Substitutions in a nanobody against a colicin D immunity domain protein

A helical tyrosine lay at the centre of the modelled site on the target, a colicin D immunity protein domain-containing protein from Pasteurellaceae. All structures and outcomes described here were computed, not measured. Each chain was numbered sequentially, without an antibody scheme.

Target: MTELLKLAIDFHNKKISVNEFQELYLDKWNGGTKGATQDEQNKEISIYYATECYNPNGIYLHNGEIDEVQLRKEIAEHLRELKLVD

Starting nanobody: QVQLQESGGGLVQAGGSLRLSCAASGSDSSINGAGWYRQAPGKQRELVAAILRRGKLIYANSVKGRFTISRDNAANTVYLQMNSLKPEDTAVYYCNVFPRFGGSPPKFYWGQGTQVTVSS

Each step introduced substitutions into the template, the best nanobody up to that point.

Step 1 combined G33I, R53K, R54H and P105R, which lowered predicted affinity relative to the template. In CDR2, R53 and R54 had formed salt bridges with target E65 and E52, respectively. The variant could not be placed reliably, and no single substitution could be blamed.

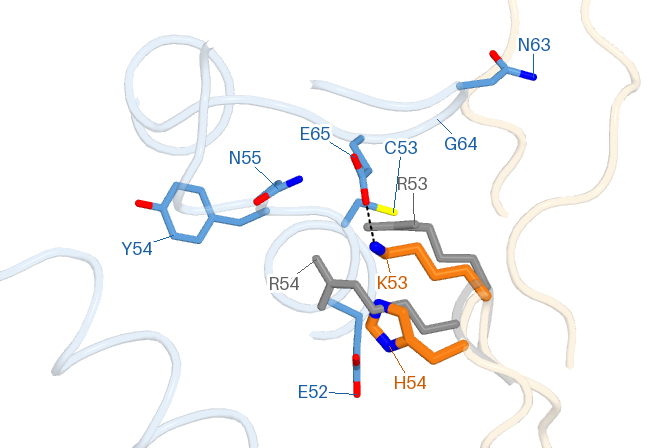
R53K and R54H near target E52 and E65, with old side chains in gray, new ones in orange and target residues in blue. The close-ups each come from a single predicted structure, whose polar contacts are dashed; the discussion ignores those that don't recur across predictions.

In step 2, P105V gave a variant predicted to bind about as well as the template. The CDR3 proline had rested against target E74. Valine also reached target K73 and E77, but the wider contact brought no evident benefit, and the template was kept.

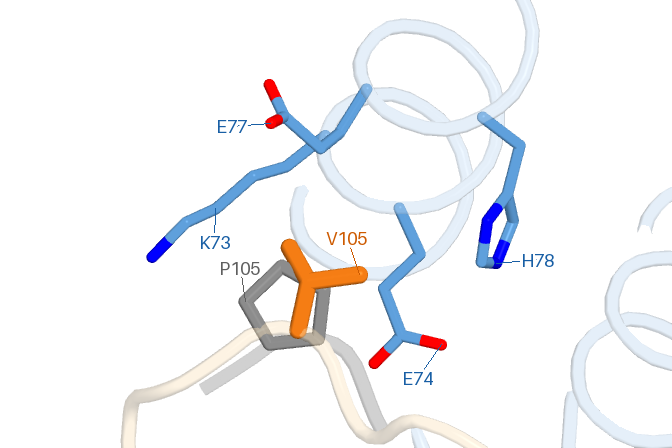
P105V beside target K73, E74 and E77.

Between the template and the L52A variant of step 3, the better predicted binder was the variant, which became the template. This CDR2 leucine had contacted target Y48, Y49 and E52, whereas alanine met only E52. Hydrogen bonds appeared from the nanobody's A34 backbone to target Y49 and from its R53 to the target N63 backbone, suggesting that less bulk let the loops settle closer.

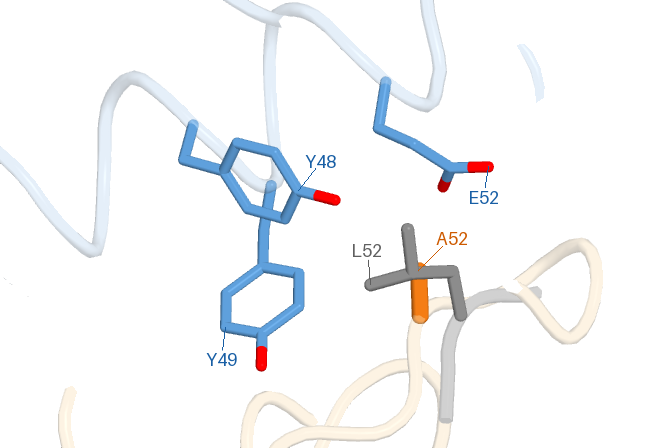
L52A with target Y48, Y49 and E52.

Step 4 paired R100E with F101L and sharply lowered predicted affinity. In CDR3, R100 had formed a salt bridge with target E74, while F101 had made no consistent contact. No dependable pose emerged, although repulsion between the glutamates was a plausible cause.

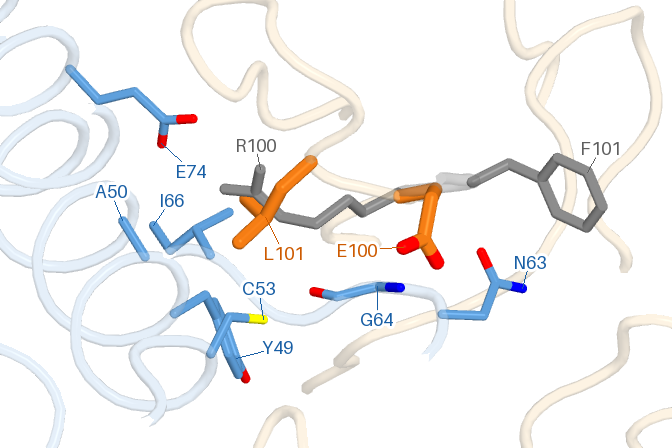
R100E and F101L, overlaid on the earlier pose, near target G64, I66 and E74.

In step 5, G103N with P106A gave a stronger predicted binder than the template, and both were carried forward. The original CDR3 residues had only grazed the target. N103 formed a hydrogen bond to the target E65 backbone, while A106 had no lasting contact. The bond may have helped, but so might a change in loop shape on removing proline.

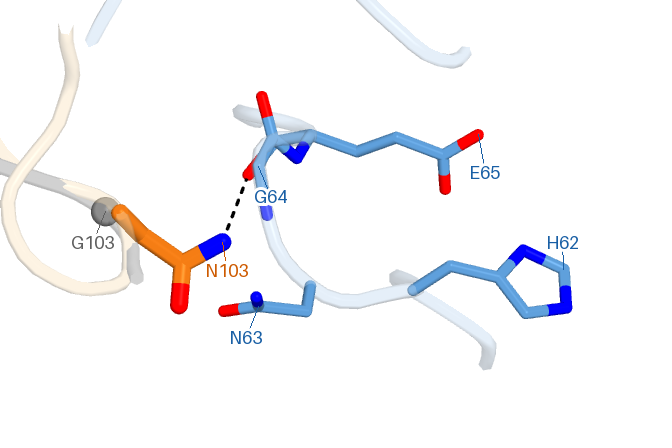
G103N beside target N63, G64 and E65.

Step 6 compared F108W with the template, and the template was by far the better predicted binder. The CDR3 phenylalanine had lain against target N42 and I45; tryptophan met N42 and S46. Nanobody framework residues Q44 and R45 lost their hydrogen bonds to target T33, G35 and Q41, as though the larger ring had pried that edge open.

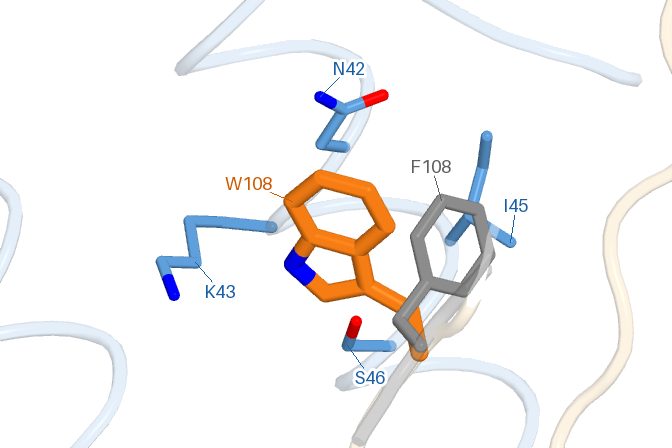
F108W with target N42, I45 and S46.

In step 7, G35R reduced modelled affinity far below the template's. The CDR1 glycine had scarcely reached target Y49. Arginine hydrogen-bonded to it and contacted target I45, but nanobody Y37 lost I45 and Q44 lost its bonds to the target backbone. The long side chain probably crowded the interface.

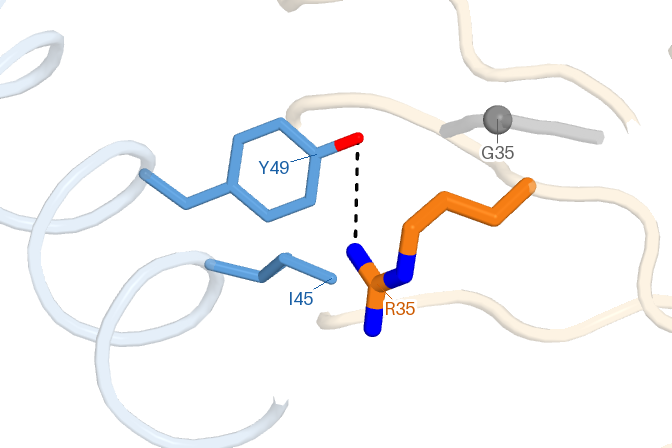
G35R next to target I45 and Y49.

The F98V variant of step 8 was expected to bind about as well as the template and was not adopted. The CDR3 ring had covered target S46, Y49 and A50, while valine kept only Y49. A smaller nonpolar contact with the tyrosine apparently sufficed.

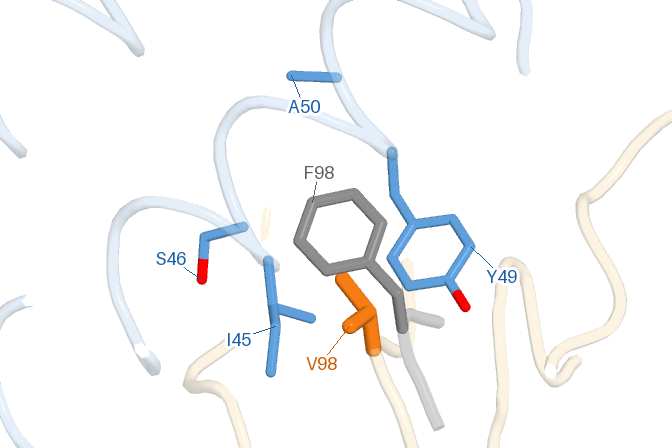
F98V facing target S46, Y49 and A50.

Step 9 set I58F with G102Y against the template, and the prediction favored the template. In CDR2, F58 extended the isoleucine's contact with target W29 to N30 and G31. In CDR3, the Y102 backbone bonded to target N63, which glycine had only brushed. These gains may have been outweighed at the nanobody framework, where Y37 and Q44 lost the same contacts as in step 7.

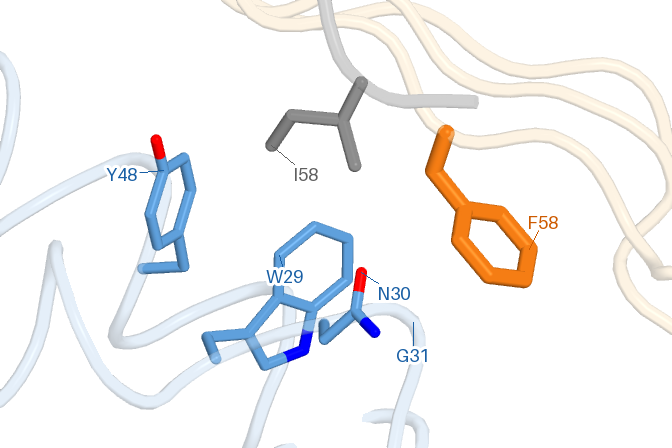
I58F beside target W29, N30 and G31.

In step 10, G33I with R100F greatly lowered predicted affinity. G33 in CDR1 had lain at the fringe of target Y49, and R100 had rested on target C53, G64 and I66 while pairing with E74. Phenylalanine could not supply that charge, but the pose was uncertain and the substitutions' effects could not be separated.

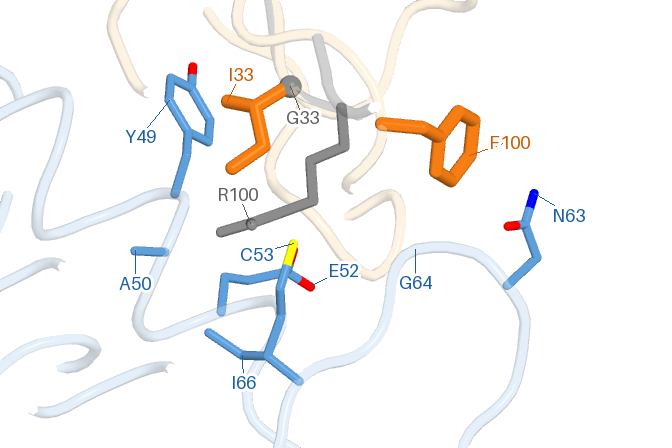
R100F and G33I, overlaid on the earlier pose, near target Y49, C53 and I66.

Step 11 made R100Y alone, giving a much weaker predicted binder than the template, again without a reliable pose. Arginine offers a flexible nonpolar stem and a positive tip, and an aromatic ring seemingly could not replace that combination beside target I66 and E74.

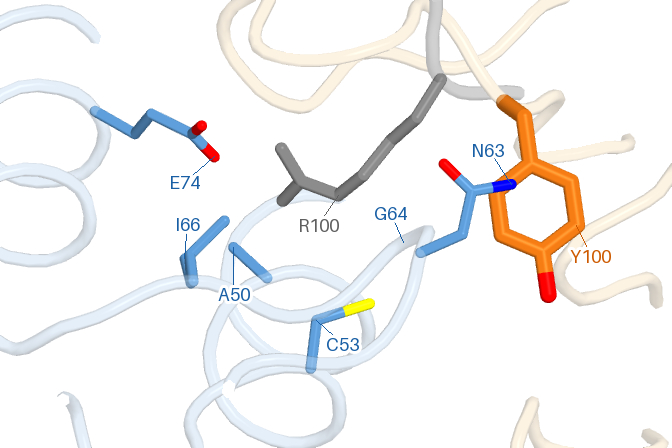
R100Y, overlaid on the earlier pose, near target C53, I66 and E74.

Step 12 introduced I58T and P105I; neither variant nor template was clearly the better predicted binder, so the template stayed. T58 preserved the contact with target W29, and I105 added target K73 to E74. Both positions appeared to accept a different branched side chain.

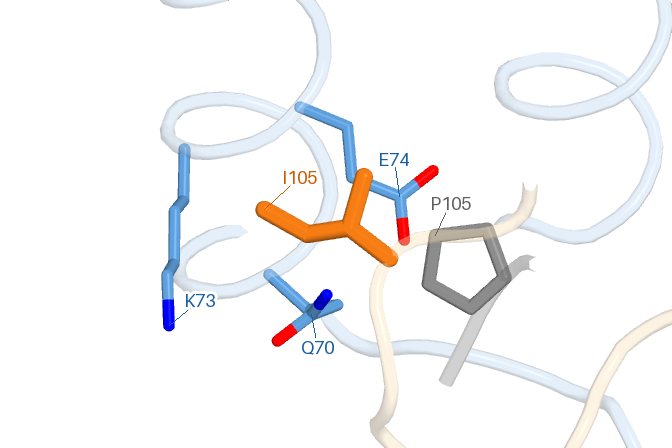
P105I with target Q70, K73 and E74.

In step 13, R53G left predicted affinity near baseline and was not retained. The salt bridge to target E65 disappeared, but the backbone hydrogen bond to target E52 survived, suggesting that the main chain mattered more here than the charge.

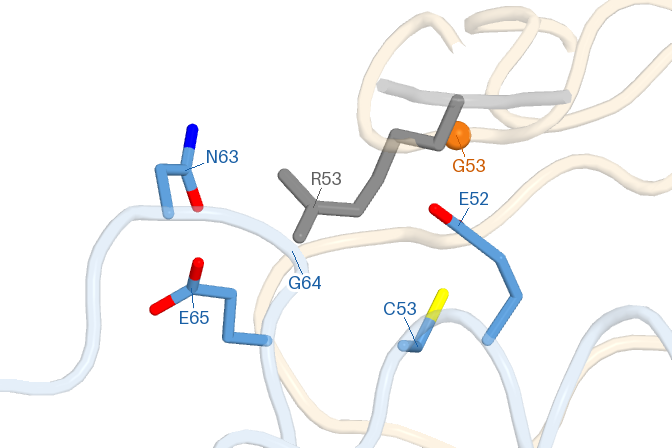
R53G near target E52 and E65.

Step 14 combined A52G, F98Y, P105F and F108W in a variant predicted to bind more weakly than the template. G52 and F105 largely lost touch with the target, and Y98 kept only target Y49. W108 gave up target N42 while gaining Y49 and a hydrogen bond to S46. Nanobody Q44 lost its bonds, as with F108W alone, although any of the substitutions could have contributed.

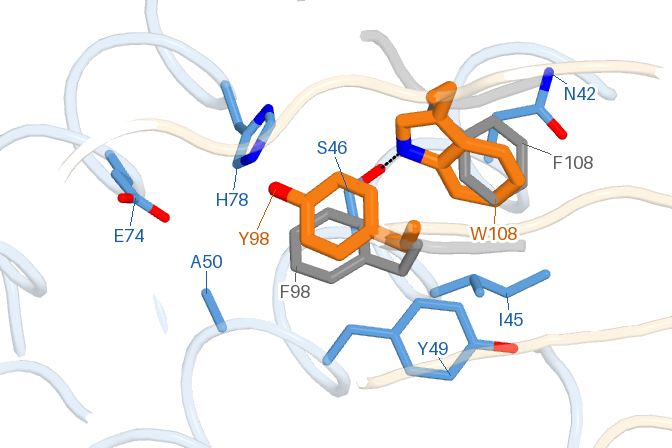
F108W and F98Y with target I45, S46 and Y49.

In step 15, P105V with F108L was the better predicted binder against the template, and replaced it. V105 again spanned target K73, E74 and E77. L108 kept target N42 and I45 and added Y49, while nanobody Y37 gained a hydrogen bond to the target G31 backbone. Because P105V had been neutral earlier, the compact leucine was the likelier contributor, though it was not tested alone.

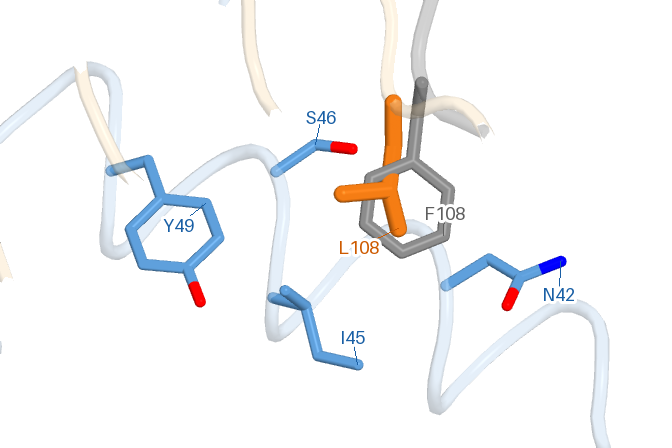
F108L among target N42, I45 and Y49.

Step 16, R54M, lowered computed affinity relative to this template. Methionine retained the packing and main-chain bond to target E52, but lost arginine's salt bridges to target E52 and E65 and its hydrogen bonds to the E52 and Y54 backbones. This acidic patch probably suited a charged hydrogen-bond donor better.

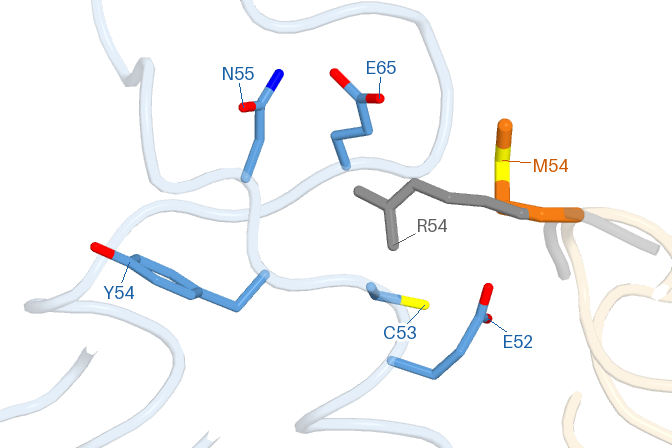
R54M beside target E52, Y54 and E65.

In step 17, R53H, K56R, I58T and S104A together gave a stronger predicted binder and were adopted. K56 in CDR2 had only skimmed the target, whereas R56 lay against target L26, Y48 and E52 and formed hydrogen bonds with L26 and E52. T58 exchanged packing on target Y48 for a hydrogen bond, and H53 kept the arginine's contacts. A104 lost a backbone bond to target Q70, and nanobody R54 lost its salt bridge to target E52. R56 offered a plausible explanation for the gain, but its effect was not isolated.

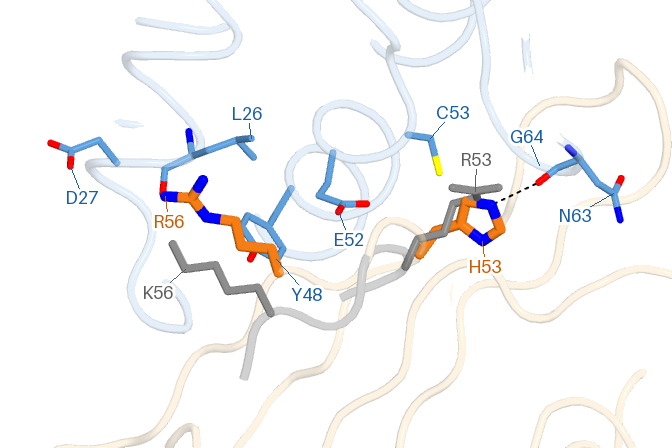
R53H and K56R with target L26, Y48, E52 and N63.

This variant was the best overall and was predicted to bind far better than the starting nanobody. It carried L52A, R53H, K56R, I58T, G103N, S104A, P105V, P106A and F108L.

Final nanobody: QVQLQESGGGLVQAGGSLRLSCAASGSDSSINGAGWYRQAPGKQRELVAAIAHRGRLTYANSVKGRFTISRDNAANTVYLQMNSLKPEDTAVYYCNVFPRFGNAVAKLYWGQGTQVTVSS

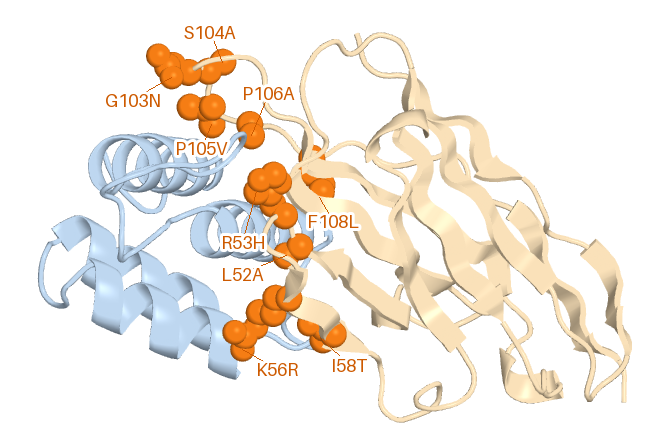
The final complex, with the target in pale blue, the nanobody in pale orange and the substituted side chains as orange spheres.

Overall, the predictions favored nanobody arginines at position 100, facing target E74, and at position 54, facing target E65. Around target Y49 they favored modest bulk on the nanobody: glycine at 35, alanine at 52 and leucine at 108. Arginine at 56 and asparagine at 103 were supported only in combinations, while positions 53, 58, 98 and 105 tolerated some variation.

The predictions disfavored replacing R100 or R54, or introducing arginine at 35 or tryptophan at 108. They preferred designs that kept framework Y37 against target I45 and framework Q44 bonded to the target G35 backbone, over designs whose larger side chains added local contacts while loosening that edge.